The starting design is a 70-residue, three-helix minibinder that lies against ScpB, a subunit of the SMC-Scp complex of Acetilactobacillus jinshanensis.

Target sequence: MREDSLVITKCARVEGLLYVTGDTGLTVNQLVSVTSLSKNRIELSLKKLNQRFSNDDDCPFQLLNIHGRYQLITKKALNVDIQRYFKNTHTSILTSAALETLTIIAYNQPVTRIEVDDIRGVNSSVTIEKLLRQKLIKKAGRKKTLGNPIMFKTTDEFLNLFGLKNIKQLPKIKK

Starting binder: NEKKERQKKGFQFMKFLLKYIEVKGKDPSDKEIKKELEEIKKEMKKFAKENGFDKEEFEKFFEELEKALQ

The predicted pose of the binder on its target:
Amino acid sequence: MREDSLVITKCARVEGLLYVTGDTGLTVNQLVSVTSLSKNRIELSLKKLNQRFSNDDDCPFQLLNIHGRYQLITKKALNVDIQRYFKNTHTSILTSAALETLTIIAYNQPVTRIEVDDIRGVNSSVTIEKLLRQKLIKKAGRKKTLGNPIMFKTTDEFLNLFGLKNIKQLPKIKK
Amino acid sequence: NEKKERQKKGFQFMKFLLKYIEVKGKDPSDKEIKKELEEIKKEMKKFAKENGFDKEEFEKFFEELEKALQ
Repeated sequence: MREDSLVITKCARVEGLLYVTGDTGLTVNQLVSVTSLSKNRIELSLKKLNQRFSNDDDCPFQLLNIHGRYQLITKKALNVDIQRYFKNTHTSILTSAALETLTIIAYNQPVTRIEVDDIRGVNSSVTIEKLLRQKLIKKAGRKKTLGNPIMFKTTDEFLNLFGLKNIKQLPKIKK
Repeated sequence: NEKKERQKKGFQFMKFLLKYIEVKGKDPSDKEIKKELEEIKKEMKKFAKENGFDKEEFEKFFEELEKALQ
């Protein structure tokens, strides 16, 4: 018997890694690091995968690219079947951590990362990076305190996601 | 401690809101989707009442939300 790892294609290696990582996904640099393939080879493999997924109606997957982070996800045509399988389970557009961080920003903006961390009790750097890439928050200048840390606020894309005309529509929480 | 408690209420509210928006984006003519939307709406109203949301402000918010999502 031959060793299967020596026979598998570059595209298959990339696809398998995207499958295993699920909704976390991988960047090109992370794929380079794990596979030891060149950046050009990784990018070519991703292009070939995207073409194959799009052209093959028997393929249930598509390739999602959010600002250089690639995920293997199911095609929209499967949404009805997936919803039936997970009856009473709501698919979330945002992870719980992302929604928590976004909420803090929406109610306290403009706010620094450290201020967010203080409220959450955990480091929010990765989550803020994800929200920036999704364009749900943006940089809002620097706070005039020692260190001049960057502040964050919600965007028009946030308003569109939540069906709001302006941020003042969010109901205030008393006590 | 009071700030963290208020933040927990805000987070729970936003979870309901996100859930409502995600379900509303599906086929609104589907009977099961309509039922799910009514259940989420009922839960949001109960949550708001129990957790110190201004009643008039919340009702206005929800009315505007439903118009925006039509």

Helix 1 supplies most of the interface. Its M14, L17, L18 and I21 gather around the target's F162, while F11 rests on the target's L99 and E100. The binder's F13, the loop around F53 and helix 3 hold the target's C-terminal tail, including P171 and I173. Throughout, residues numbered above 70 are the target's, and the rest are the binder's. All structures and outcomes here are computed, so read each binding effect as a prediction.

Q: What is the expected effect of F61→L on binding?

A: It is expected to have essentially none. Leucine only grazes L164, Q169 and P171, where the larger ring rested. Contacts gained elsewhere, including a backbone hydrogen bond from D54 to the target's K172, may compensate. The starting sequence remains the working design, against which each variant is judged.

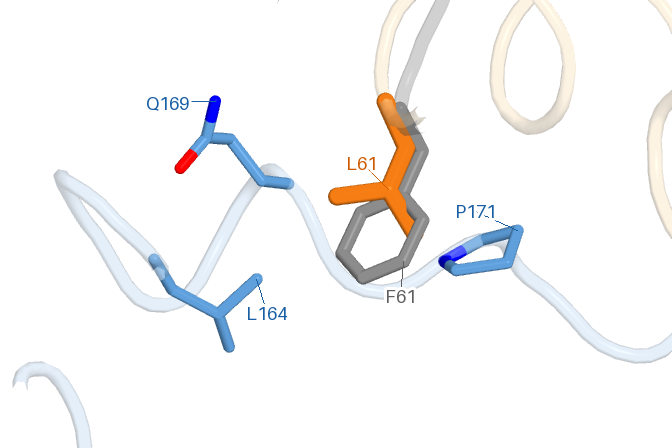
F61→L beside target L164, Q169 and P171, with the old side chain gray, the new one orange and target residues blue. Here and below, any dashes link polar atoms that lie close in one sampled model; only those that persist from model to model count as bonds in the text.

Q: Should we expect Q7→A + F11→K + G25→R to boost binding?

A: Yes, a boost is likely. A7 keeps the target's I104 but lets go of I119. K11 still lies along L99 and E100 and adds a hydrogen bond to S96, plausibly because a long carbon chain with a positive tip suits this partly greasy, partly acidic patch. R25 hydrogen-bonds to the backbone of N160, where glycine made no lasting contact. No single swap can be credited, and all three enter the working design.

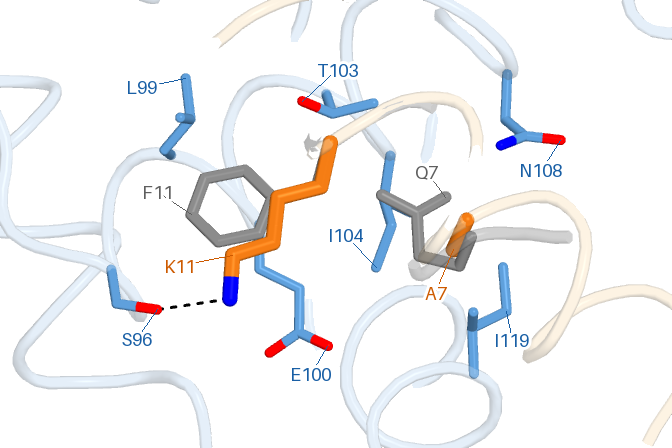
F11→K and Q7→A near target S96, L99, E100, I104 and I119.

Q: What happens to binding in the L18→I variant?

A: It likely goes down. Isoleucine keeps the target's F162 but trades L94 and L161 for L99. M14 also loses L170, and R25 loses its hydrogen bond. Branching close to the backbone may fit this stretch of helix 1 less well, so leucine stays.

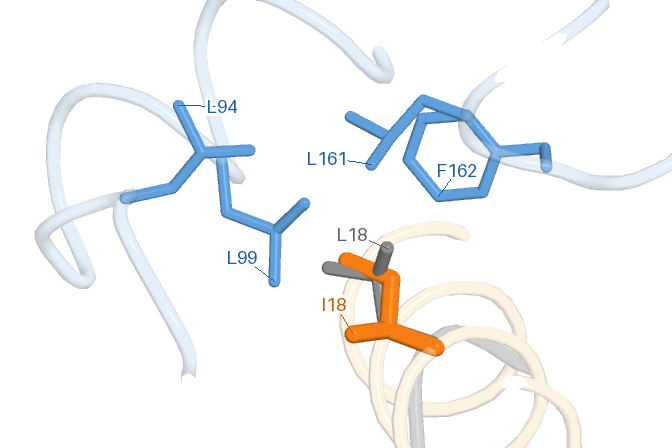
L18→I among target L94, L99, L161 and F162.

Q: What effect do we expect from K3→L + K26→D + L65→T?

A: We expect diminished binding. L3 meets the target's I119 as lysine did, and position 26 has no lasting partner either way. In helix 3, T65 merely brushes G163, which leucine leaned on. Looser packing or the loss of positive charge could be responsible, and none of the swaps is kept.

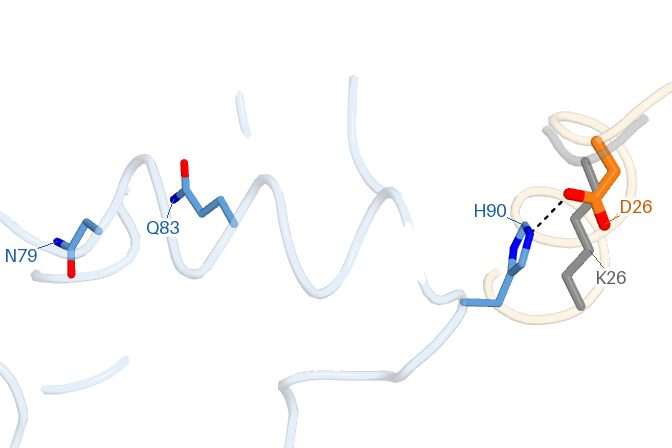
K26→D with target N79, Q83 and H90.

Q: Is E22→Q likely to strengthen binding?

A: No, expect no change. In the working design this helix 1 glutamate has no consistent partner, and glutamine only skims the target's T91. E22 stays.

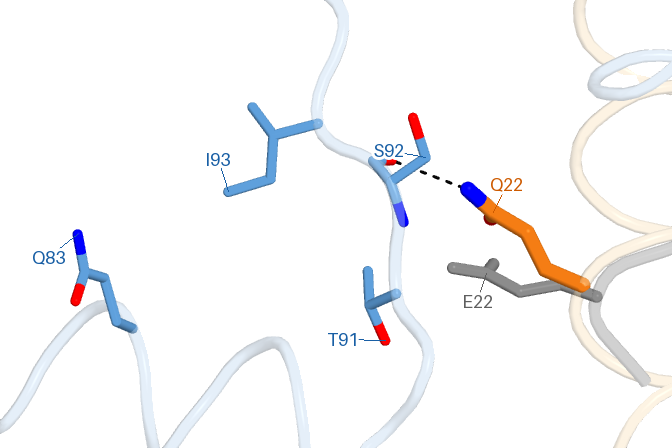
E22→Q near target Q83, T91, S92 and I93.

Q: What happens when F61→L is made in the present working design?

A: Binding likely goes up. Leucine again sits lightly against L164, Q169 and P171, so its own contacts do not explain the gain. Elsewhere, E64 forms a salt bridge with the target's K165, and I21 reaches G163. Perhaps the smaller side chain lets the helices settle differently once helix 1 has changed. The same swap can fare differently in different backgrounds, and L61 is carried forward.

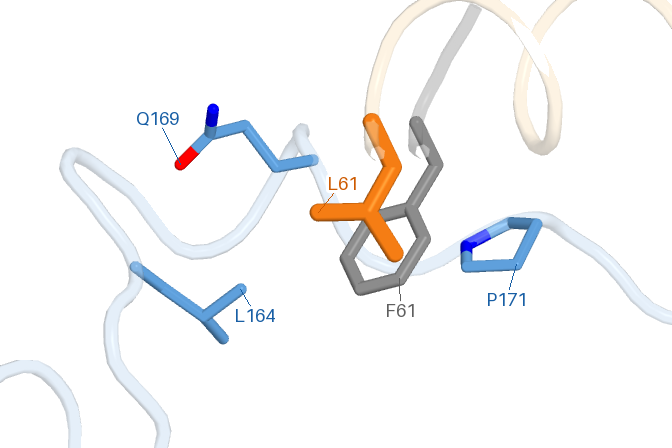
F61→L against target L164, Q169 and P171.

Q: What effect should K4→R have on binding?

A: No appreciable effect is expected. Lysine hovers near the target's I119 and R120, whereas arginine hydrogen-bonds to the R120 backbone. At the start of helix 1, such a bond may do little more than replace one to water. K4 stays.

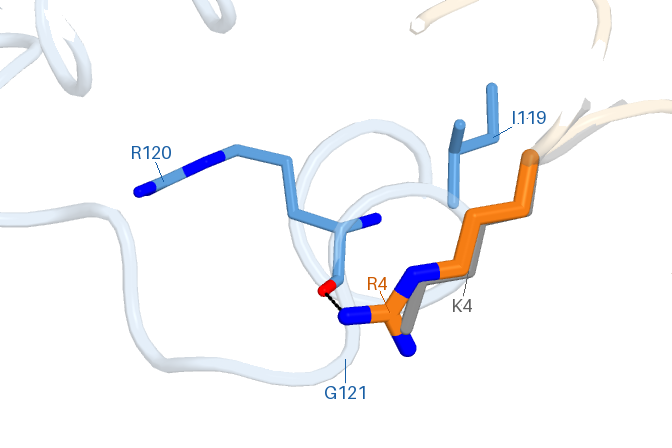
K4→R beside target I119, R120 and G121.

Q: With L61 in place, should we expect a boost from E22→Q?

A: No, predicted binding is about the same. Either side chain makes only glancing contact around the target's H90 and T91, and the swap is left out.

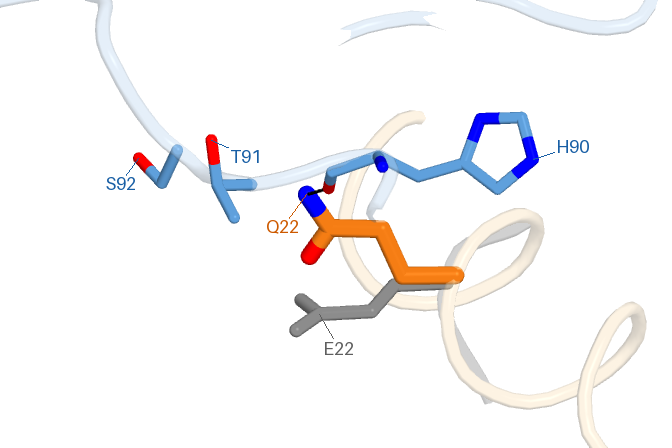
E22→Q beside target H90, T91 and S92.

Q: What becomes of binding in the G10→Q variant?

A: It likely rises. Glycine scarcely reaches the target's T103, Y107 and I173. Glutamine settles against the Y107 ring, and M14 now meets that ring too, although E57 loses some packing against K172. Filling a gap probably helps, as may replacing a flexible glycine within a helix. Q10 joins the working design.

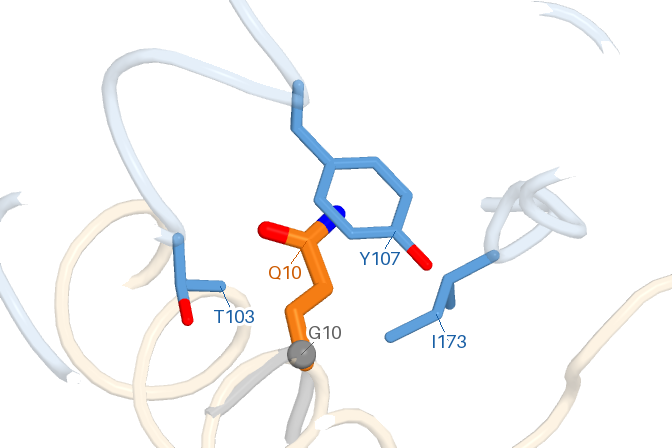
G10→Q among target T103, Y107 and I173.

Q: Briefly, what is the expected effect of K4→R + E22→Q + E43→Q?

A: Binding is expected to hold level. R4 again finds the backbone of the target's R120, Q22 brushes H90 through S92, and position 43 in helix 2 stays out of contact. The working design is unchanged.

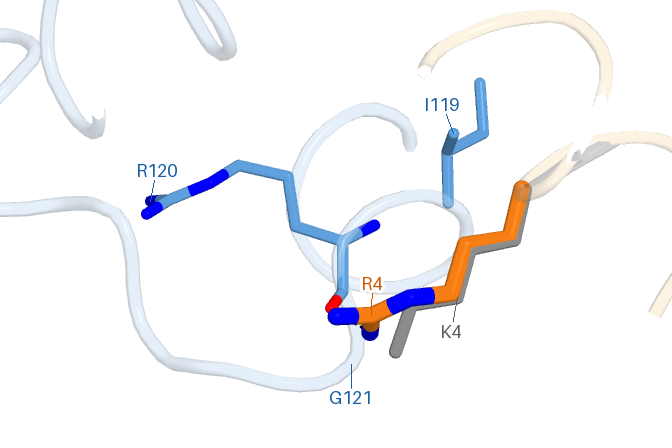
K4→R with target I119, R120 and G121.

Q: Should we expect L17→I + G52→A + F53→E to improve binding?

A: No, expect a decline. I17 still meets the target's F162, but the binder's loop rearranges. The backbone bond to K174 passes from position 52 to N51, and the one to K172 from D54 to E53. Glutamate also abandons the packing that phenylalanine had with P171 and I173. Losing that hydrophobic cover is a plausible cause, though it is not tested alone. All three swaps are dropped.

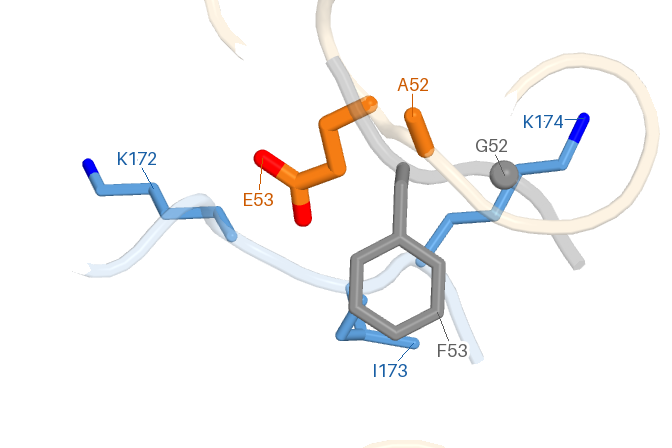
F53→E and G52→A near target K172, I173 and K174, with the old binder laid onto the new pose.

Q: What happens to binding with Q10→L + K11→E + L61→V?

A: It likely falls sharply. E11 loses the hydrogen bond to the target's S96 and puts a negative charge beside E100, which suggests repulsion. L10 keeps Y107 and adds I173, and V61 rests on P171, but M14 loses Y107 and R6 loses I173. The charge reversal is the clearest suspect, although the other swaps may contribute. The variant is set aside.

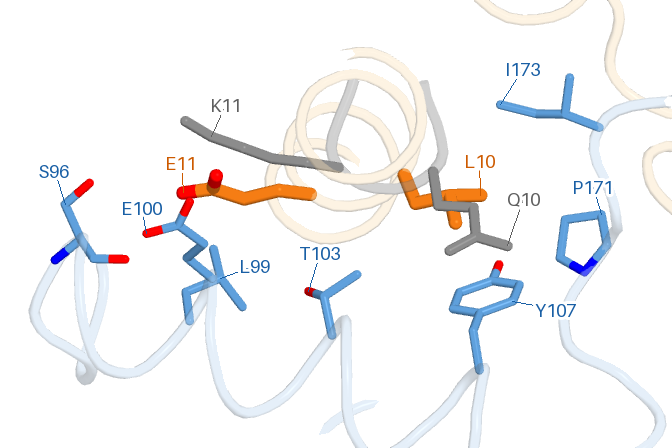
K11→E and Q10→L near target S96, L99, E100, T103, Y107 and I173.

Q: What effect do we expect from K3→R + R6→E + E22→Q?

A: Little or none is predicted. R3 keeps the target's I119, E6 largely withdraws from I173, and Q22 skims H90 and T91. The start of helix 1 seems tolerant, even of a reversed charge. Nothing is carried forward.

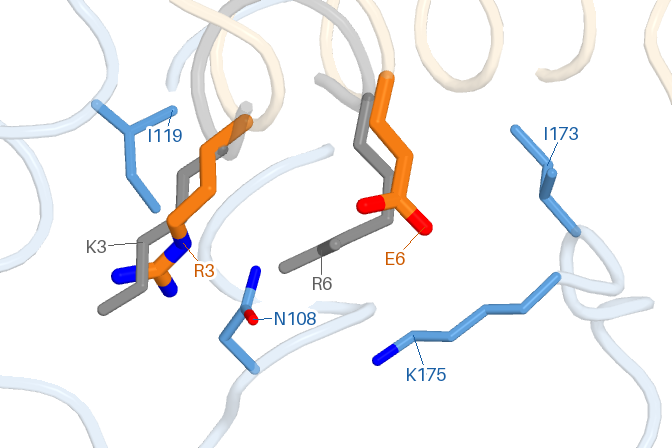
K3→R and R6→E with target N108, I119, I173 and K175.

Q: Is a boost likely from K3→R + K45→E + E64→D?

A: No, expect no change. Position 3 stays on the target's I119, and position 45 has no partner on the target. The shorter D64 gives up the K165 salt bridge for a hydrogen bond to Q169, so that bridge appears replaceable. The working design stands.

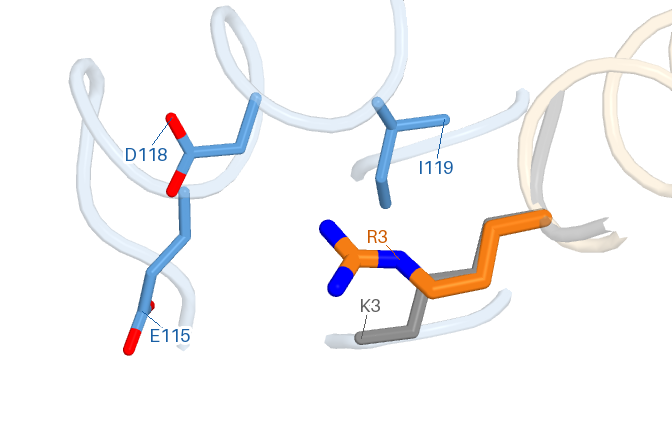
K3→R beside target E115, D118 and I119.

Q: How does binding respond to K3→R + L18→I + E57→F?

A: It likely drops. R3 and I18 keep their positions' partners. In helix 3, F57 still covers the target's P171, but a phenyl ring cannot reproduce glutamate's hydrogen bond to the K172 backbone. That loss may matter, yet L18→I was already unfavorable alone, so the blame cannot be assigned. None is adopted.

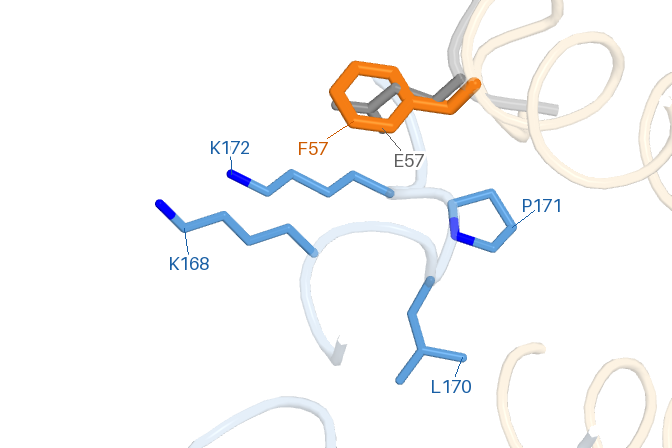
E57→F near target K168, L170, P171 and K172.

Q: What is the expected effect of I21→A?

A: Binding is expected to stay much the same. Alanine still touches the target's F162 but loses G163. Meanwhile L17 reaches L164, L61 meets Q169, and R25 hydrogen-bonds to the L161 backbone, which may offset the lost bulk. I21 is retained.

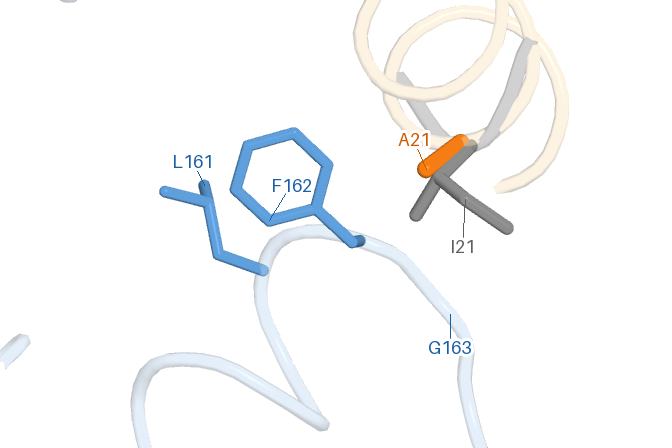
I21→A beside target L161, F162 and G163, with the old binder laid onto the new pose.

Q: Should we expect K9→N + F13→G + L61→N to boost binding?

A: No, expect a steep decline. G13 loses the ring that lay on the target's P171, N9 moves from I173 to K175, and N61 leaves the patch around L164. The binder shifts, F53 comes off P171, and G52 loses its backbone bond to K174. Stripping hydrophobic side chains from around the tail probably costs more than the new hydrogen bonds return, and glycine may also loosen helix 1. These swaps are discarded.

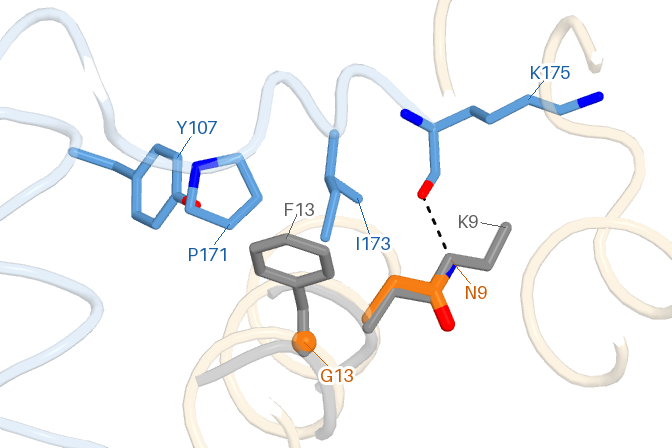
K9→N and F13→G with target Y107, P171, I173 and K175.

Q: What happens when E22→Q alone is made in the working design that carries Q10?

A: Binding likely stays put. Neither side chain holds a contact with the target, and E22 remains.

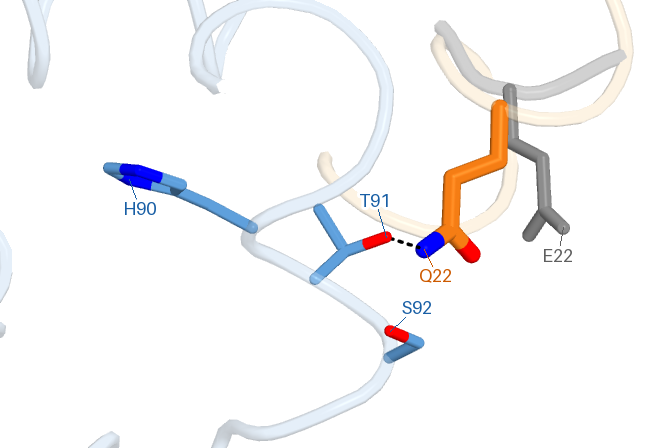
E22→Q near target H90, T91 and S92.

The best design overall carries Q7→A + G10→Q + F11→K + G25→R + F61→L. It is predicted to bind far better than the start, and its interface is modelled with confidence.

Final binder: NEKKERAKKQKQFMKFLLKYIEVKRKDPSDKEIKKELEEIKKEMKKFAKENGFDKEEFEKLFEELEKALQ

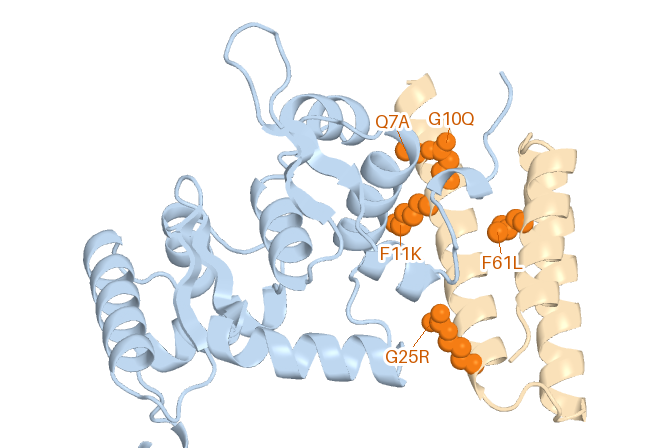
The whole final complex, with the target pale blue, the binder pale orange and side chains that differ from the start shown as orange spheres.

What, then, does this target want? The predictions favor a hydrophobic face on helix 1, with M14, L17 and L18 around the target's F162, and leucine preferred to isoleucine at 18. They favor glutamine over glycine at 10, against the target's Y107. They also favor, as a group, a small residue at 7, lysine at 11 beside the target's S96 and E100, and arginine at 25 reaching the backbone of N160.

Along the target's tail, the favored designs keep aromatic F13 and F53 on P171, with G52, D54 and E57 hydrogen-bonding to the tail's backbone. Leucine is preferred at 61, though its advantage appears only after helix 1 has changed. Binder positions 4, 6, 21, 22 and 64 tolerate the swaps tried without any predicted gain. The things to avoid, inferred from variants with several swaps, are an acidic residue facing the target's E100 and small or polar replacements for the aromatic rings that hold its tail.